User: The target is the DNA-binding transcriptional activator CusR, from Pseudomonadota.

Target sequence: MTRGATRITLTSKEFTLLEFFLRHQGEVLPRSLIASQVWDMNFDSDTNAIDVAVKRLRAKIDNDFEPKLIQTVRGVGYMLEVPDGR

Starting nanobody, numbered sequentially along the chain: EVQLVESGGGLVQPGGSLRLSCVGSGRMIFVIRMGWYRQAPGQEPEFLARIGRRGRTTYADSVKGRFTISRDLAKSTVYLQMDYLKPEDTAVYYCNAGEILDIDDAWGQGTQVTVSS

A model of the two together, with the target as the first chain:
Amino acid sequence: MTRGATRITLTSKEFTLLEFFLRHQGEVLPRSLIASQVWDMNFDSDTNAIDVAVKRLRAKIDNDFEPKLIQTVRGVGYMLEVPDGR
Amino acid sequence: EVQLVESGGGLVQPGGSLRLSCVGSGRMIFVIRMGWYRQAPGQEPEFLARIGRRGRTTYADSVKGRFTISRDLAKSTVYLQMDYLKPEDTAVYYCNAGEILDIDDAWGQGTQVTVSS
């Protein structure tokens, strides 16, 4: 997924995670759901990998930009919403 | 990886109307906004209208009240309804799209609109 040298490059997992978020824009997605749908894991799996992947995705598409796309819902999971104006 | 194709341009008399269409293809899931610009020969490109991923619209003051942006998500299509056209609306009209992973927007090839008696 490129457009010259200016395109943001994602790993395969980061790409799949972003697609999942976009398909569910505005929905709070529990860590267990993300694990099962993006990592094909059981609900009892270690969800720390999800938090790491979200951190890495944020570093690429979110940390240096406003308004923020990815929101942490404490104790539950994550939500992505693309505000108008971005 | 997103391709945009405009249509609906043509010759119209002052006071007339046209509806432009912009069909998107490719990885549309990553598109976060779509909009319309125009450029007359020897002039800078001019923003006209934009529709965000959530459906909120924004218009340039120069066309507010005469132009309406809308979309059909099932067809990946954005429209520009242009009413009460004037000779100064004569230009090439371009559709564009902002993608979440690209710094630069994707652009169509443009469609000519000519308003003349």

Expert: Every structure and effect on binding here is computed, with nothing measured in an assay.

User: Would Gly55 to Leu with Leu101 to Ile in the binder be a gain or a loss for binding?

Expert: A predicted loss. Gly55 in CDR2 only grazes the target's Asp84, while Leu101 in CDR3 packs against the target's Ile8, Leu10 and Leu18 and makes a backbone hydrogen bond with Ile8. The mutant has no reliable pose. Isoleucine branches nearer the backbone and may fit less well, but either mutation could be responsible.

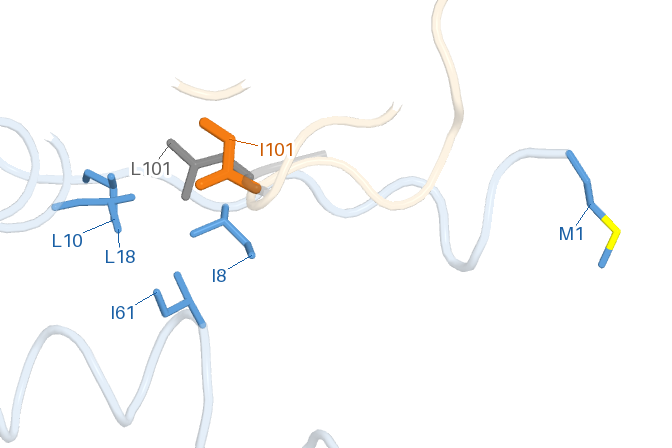
Leu101 to Ile near the target's Ile8, Leu10 and Leu18, with the old side chain gray, the new one orange and target residues blue. Each close-up shows one of several predicted models, with close polar atoms joined by dashes; the text goes by what most predictions agree on, which may be fewer bonds.

User: Does the binder's Asp104 to Trp weaken or strengthen the association?

Expert: It is predicted to weaken it. Asp104 in CDR3 forms a salt bridge with the target's Arg3. Tryptophan removes that charge and adds bulk, either of which might explain why the mutant cannot be placed with confidence.

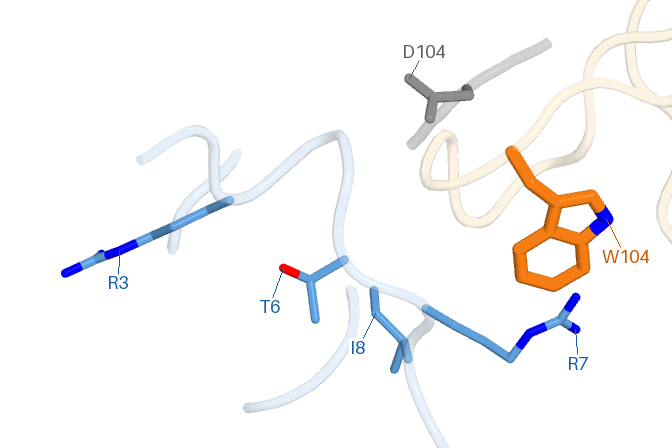
Asp104 to Trp near the target's Arg3, Thr6 and Arg7.

User: Would Glu99 to His in the binder's CDR3 help or hurt the interaction?

Expert: Help, according to the model, and this mutant becomes the running best. Glu99 makes a salt bridge with the target's Arg7, whereas histidine has no lasting contact. However, the binder's Leu101 now also reaches the target's Phe15. Perhaps giving up the bridge lets the loop sit better on the hydrophobic surface.

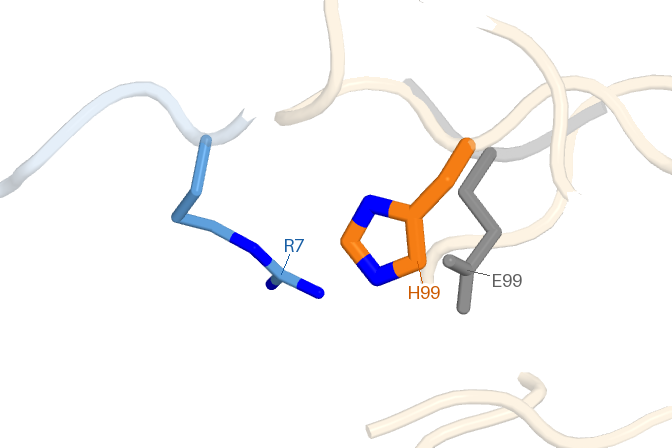
Glu99 to His beside the target's Arg7.

User: If we make Gly52 to Arg and Arg53 to Ser in the binder's CDR2, do we lose affinity?

Expert: No, predicted affinity rises, and both mutations carry forward. Gly52 hardly reaches the target's Asp84, but arginine forms a salt bridge with it and hydrogen bonds to the backbone of Asp84 and Arg86. Position 53 trades packing against the target's Leu22, Gln25 and Val82 for a hydrogen bond to Gln25. Both look chemically suitable, and their contributions cannot be separated here.

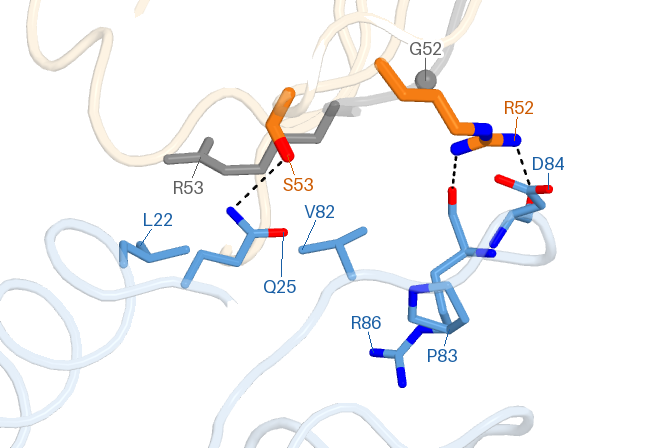
Gly52 to Arg and Arg53 to Ser near the target's Gln25, Asp84 and Arg86.

User: Do Arg27 to Ile, Phe30 to Tyr and Arg33 to Ile, all in the binder's CDR1, weaken the interaction?

Expert: Yes, the modelled interaction weakens. Position 27 loses its packing against the target's Phe15 and its salt bridge to Glu19. Tyr30 keeps the target's Leu18, Glu19 and Leu22 and adds a hydrogen bond to Glu19, but loses Phe15. Ile33 cannot make arginine's hydrogen bond to the backbone of the target's Arg86. Any of these losses could matter.

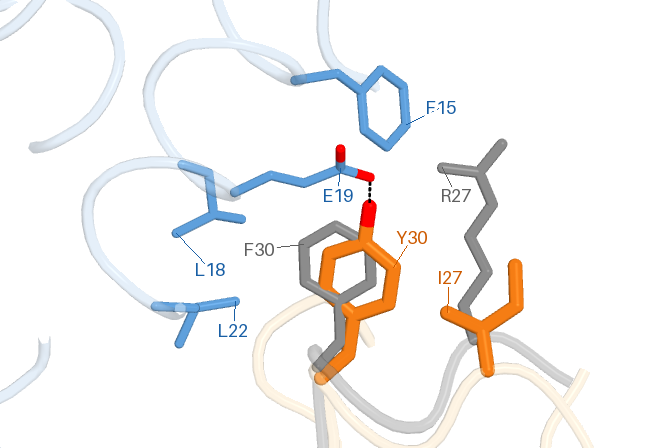
Arg27 to Ile and Phe30 to Tyr near the target's Phe15, Leu18, Glu19 and Leu22.

User: Is the mutant with Arg56 to His in CDR2 worse at binding than the running best?

Expert: No, it is predicted to be about equivalent, so Arg56 stays. Both side chains lie against the target's Asp84, and histidine replaces the salt bridge with a hydrogen bond. A polar partner seems sufficient here.

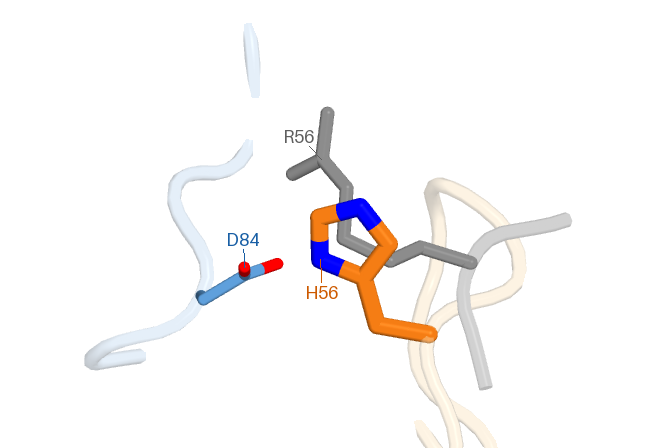
Arg56 to His beside the target's Asp84.

User: Would the binder's Ile29 to Gly be a gain or a loss?

Expert: A loss in predicted binding. Ile29 in CDR1 rests on the target's helical Leu22, which glycine scarcely reaches. Removing the side chain probably uncovers hydrophobic surface and may also loosen the loop.

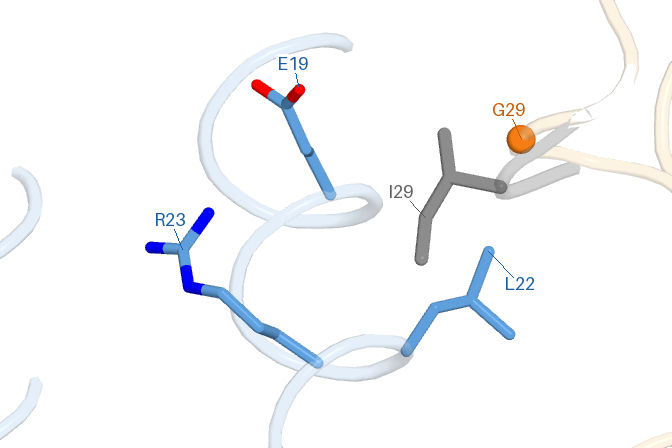
Ile29 to Gly near the target's Glu19, Leu22 and Arg23.

User: Do Met28 to Phe, Arg54 to Lys and Ile103 to Tyr in the binder weaken or strengthen the association?

Expert: They strengthen it in the prediction, and all three join the running best. Position 28 in CDR1 has no stable contact either way. In CDR2, Arg54 touches the target's Gln25 and forms a salt bridge with Glu81, whereas lysine here only packs against Glu81. The binder's Arg56 also loses its packing against the target's Asp84. In CDR3, Tyr103 keeps the packing and backbone hydrogen bond with the target's Thr6 and adds Ile8 and Phe65. No single mutation can be credited.

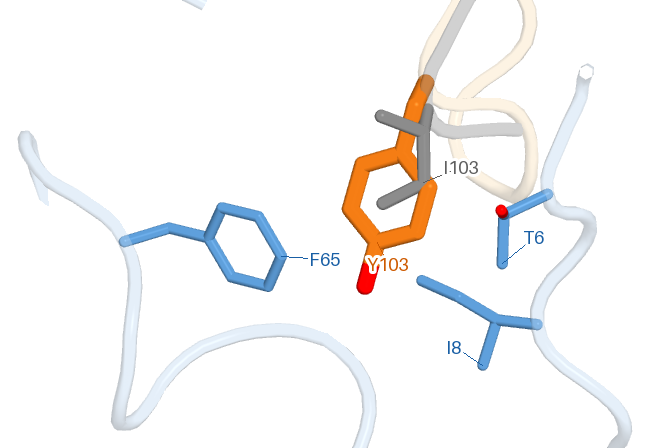
Ile103 to Tyr near the target's Thr6, Ile8 and Phe65.

User: Would the binder's His99 to Asp help or hurt?

Expert: It is expected to hurt. Aspartate turns a glancing contact with the target's Arg7 into a salt bridge, and the binder's Leu101 picks up Arg7 too. But Leu101 loses the target's Leu18, and the binder's Ile29 loses Leu22. Both acids at 99 fare worse than histidine, suggesting that this bridge costs hydrophobic packing elsewhere.

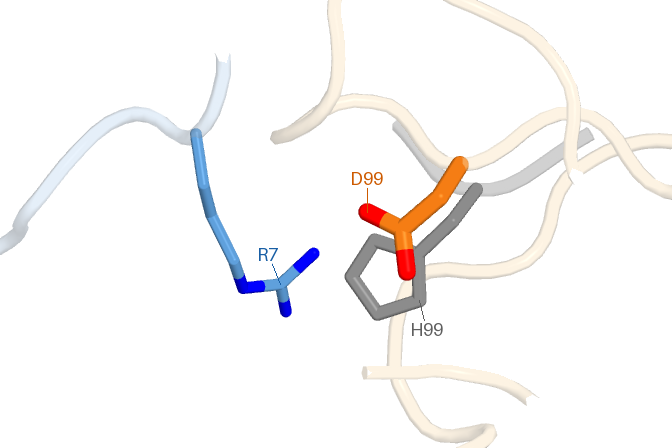
His99 to Asp beside the target's Arg7.

User: If we make Asp102 to Tyr in the binder's CDR3, do we lose affinity?

Expert: No, computed affinity is roughly kept, and Asp102 stays. The salt bridge with the target's Arg7 gives way to packing against it, and the binder's Ile29 gains contact with the target's Arg23. Aromatic rings can lie favorably against arginine, which may offset the lost charge.

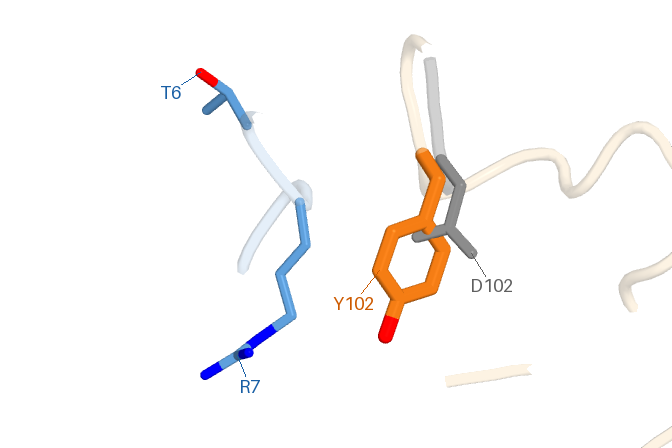
Asp102 to Tyr near the target's Thr6 and Arg7.

User: Does the binder's Phe30 to Pro weaken the interaction?

Expert: Yes, it greatly weakens the predicted interaction. Phe30 covers the target's Phe15, Leu18, Glu19 and Leu22 along one helix, and with proline no trustworthy pose emerges. Proline is too small to cover that patch and constrains the backbone, so it may also distort CDR1.

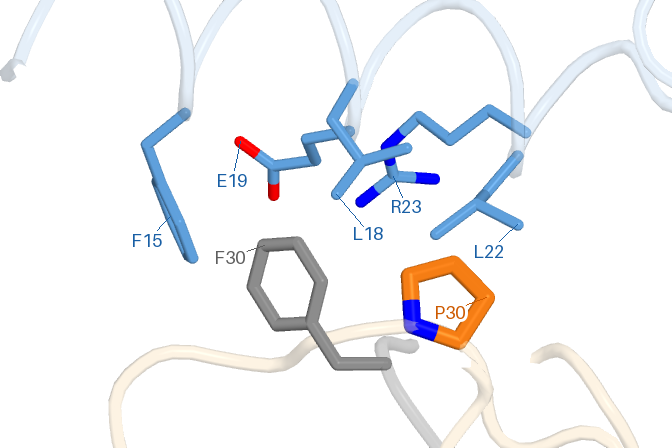
Phe30 to Pro near the target's Phe15, Leu18, Glu19 and Leu22.

User: Is the mutant with Ile32 to Val, Ser53 to Asp and Tyr103 to Trp worse at binding than the running best?

Expert: Yes, it is predicted to be far worse. Beforehand, Ile32 in CDR1 packs against the target's Val82 and Arg86, Ser53 hydrogen bonds to Gln25, and Tyr103 contacts Thr6, Ile8 and Phe65. The mutant's placement is too uncertain to show whether the shorter valine, the added charge or the larger ring is responsible.

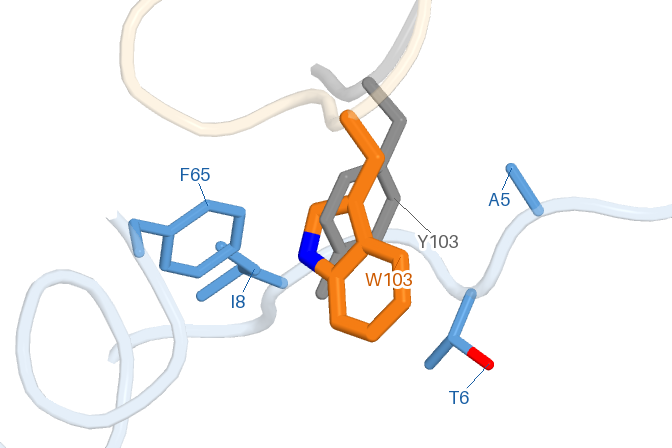
Tyr103 to Trp near the target's Thr6, Ile8 and Phe65.

User: Would the binder's Ser53 to Leu with Tyr103 to Arg be a gain or a loss?

Expert: A modelled loss. Leucine cannot make serine's hydrogen bond to the target's Gln25 and only brushes Gln25 and Leu22. Arg103 loses the backbone hydrogen bond and keeps only faint contact with the target's Thr6 and Phe65. The binder's Ile29 also slips off the target's Leu22. This mutant alone cannot say which mutation matters more.

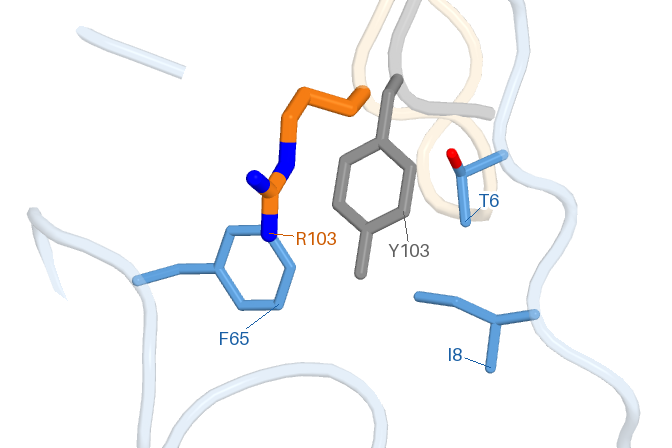
Tyr103 to Arg near the target's Thr6, Ile8 and Phe65.

User: Does the binder's Arg52 to Leu weaken or strengthen the association?

Expert: It weakens it in the model. Leucine still lies against the target's Asp84 but cannot form the salt bridge, and a new contact between the binder's Ile100 and the target's Ile61 does not compensate. Arginine's charge probably matters beside this acidic residue.

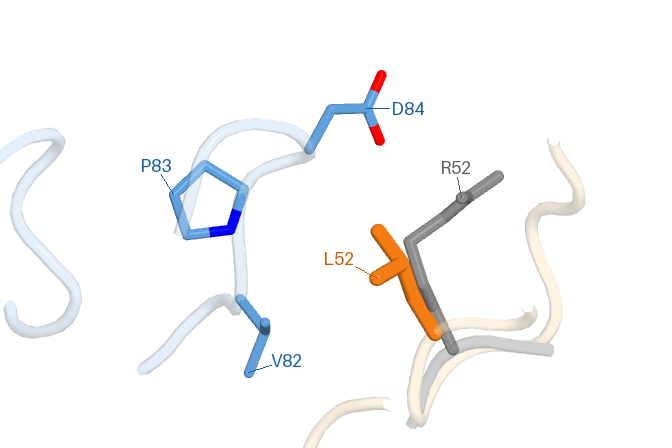
Arg52 to Leu near the target's Val82, Pro83 and Asp84.

User: Would the binder's Arg33 to Tyr help or hurt?

Expert: It would hurt predicted binding badly. Arg33 hydrogen bonds to the backbone of Arg86, the last residue of the target sequence, and the mutant has no dependable pose. A rigid ring may be unable to reproduce the reach of a flexible, charged arginine.

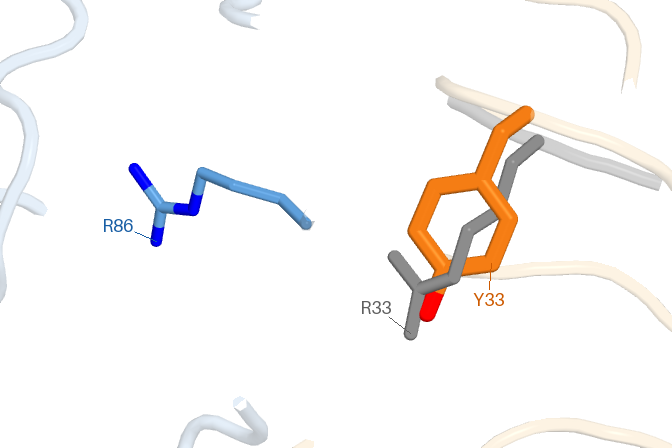
Arg33 to Tyr beside the target's Arg86.

User: If we make the binder's Tyr103 to Arg by itself, do we lose affinity?

Expert: No, predicted affinity is about the same, and Tyr103 stays. Arginine holds none of tyrosine's contacts with the target's Thr6, Ile8 and Phe65, while the binder's Ile29 gains the target's Arg23. Tyrosine's contacts therefore seem dispensable, which points to Leu53 as the likelier cause of the earlier paired loss.

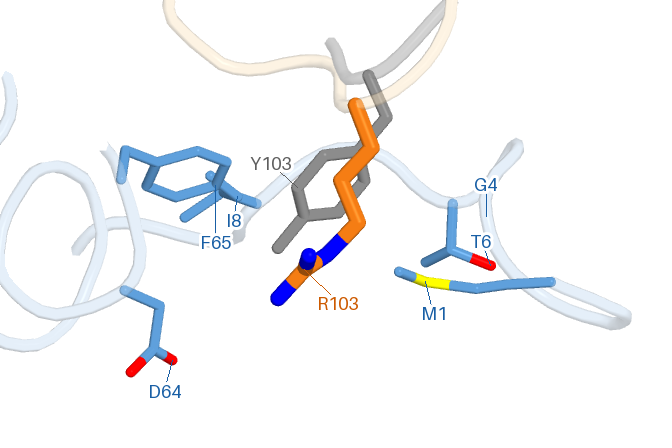
Tyr103 to Arg near the target's Thr6, Ile8, Asp64 and Phe65.

User: Do Arg52 to Val and Tyr103 to Glu in the binder weaken the interaction?

Expert: Yes, the computed interaction is much weaker, with no convincing pose. Valine cannot form Arg52's salt bridge to the target's Asp84, and glutamate puts an acid where Tyr103 meets Thr6, Ile8 and Phe65. The leucine result makes position 52 a suspect, though glutamate may contribute.

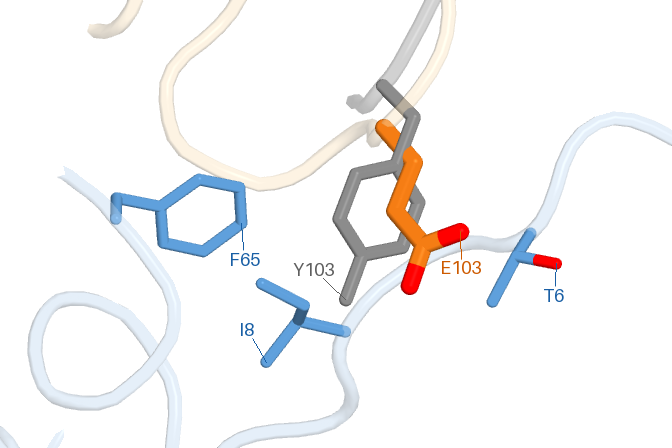
Tyr103 to Glu near the target's Thr6, Ile8 and Phe65.

User: Is the mutant with Gly98 to Arg in CDR3 worse at binding than the running best?

Expert: No, it is predicted to be better and becomes the running best. Neither residue makes a persistent target contact. Elsewhere, the binder's His99 settles against the target's Arg7 and Ile29 against Arg23, although the binder's Arg27 also nears the like-charged Arg23. The effect may be indirect, through loop shape, but the contacts do not establish why.

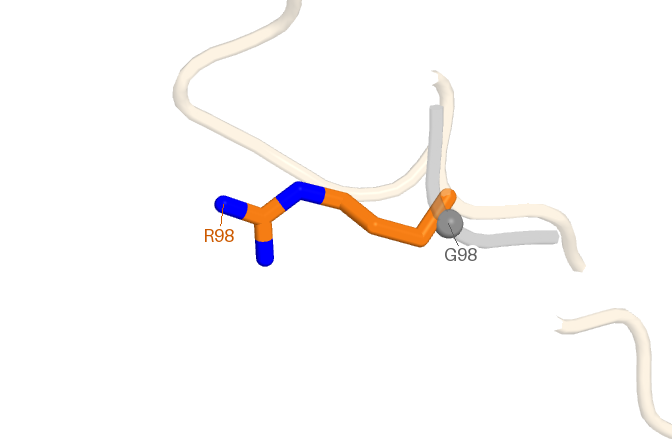
Gly98 to Arg, with no target residue close enough to be drawn.

User: Would the binder's Ser53 to Arg be a gain or a loss?

Expert: A large predicted loss. Arginine packs against the target's Leu22 but gives up the hydrogen bond to Gln25. The binder's His99 and Leu101 both lose the target's Arg7, and easing the like-charge approach of Arg27 to the target's Arg23 does not compensate. Arg53 originally sat beside Gly52, so it may now be crowded or repelled by Arg52.

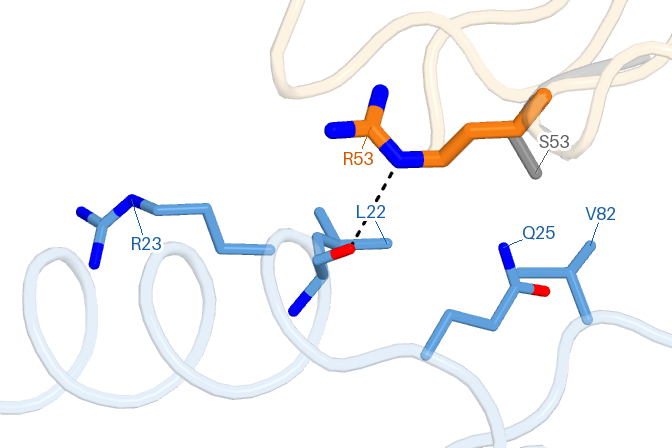
Ser53 to Arg near the target's Leu22, Arg23, Gln25 and Val82.

User: Which design is best overall, and what does this target want from a binder?

Expert: The best carries Met28 to Phe, Gly52 to Arg, Arg53 to Ser, Arg54 to Lys, Gly98 to Arg, Glu99 to His and Ile103 to Tyr. It is predicted to bind far better than the start, with moderate confidence in the interface.

Final sequence: EVQLVESGGGLVQPGGSLRLSCVGSGRFIFVIRMGWYRQAPGQEPEFLARIRSKGRTTYADSVKGRFTISRDLAKSTVYLQMDYLKPEDTAVYYCNARHILDYDDAWGQGTQVTVSS

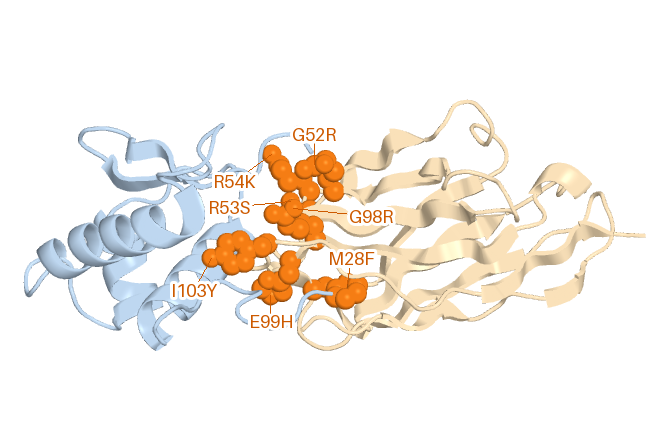
The final complex, with the target pale blue, the binder pale orange and side chains that differ from the start as orange spheres.

The predictions favor hydrophobic cover for the target's helical Phe15, Leu18 and Leu22, supplied by the binder's Ile29, Phe30, Ile100 and Leu101. Leu101 also makes a backbone hydrogen bond with the target's Ile8. Avoid glycine at 29 and proline at 30.

Toward the target's acidic tail, they favor arginine at binder position 52 for Asp84, and arginine over tyrosine at 33. Lys54 pairs with the target's Glu81, and 56 accepts arginine or histidine. Position 53 does best with a small, neutral, polar serine for the target's Gln25, since every mutant replacing it fares worse.

In CDR3, they favor arginine over glycine at 98 and aspartate over tryptophan at 104, while 102 accepts aspartate or tyrosine and 103 accepts tyrosine or arginine. Avoid an acid at 99, where a salt bridge to the target's Arg7 appears to come at the expense of hydrophobic packing.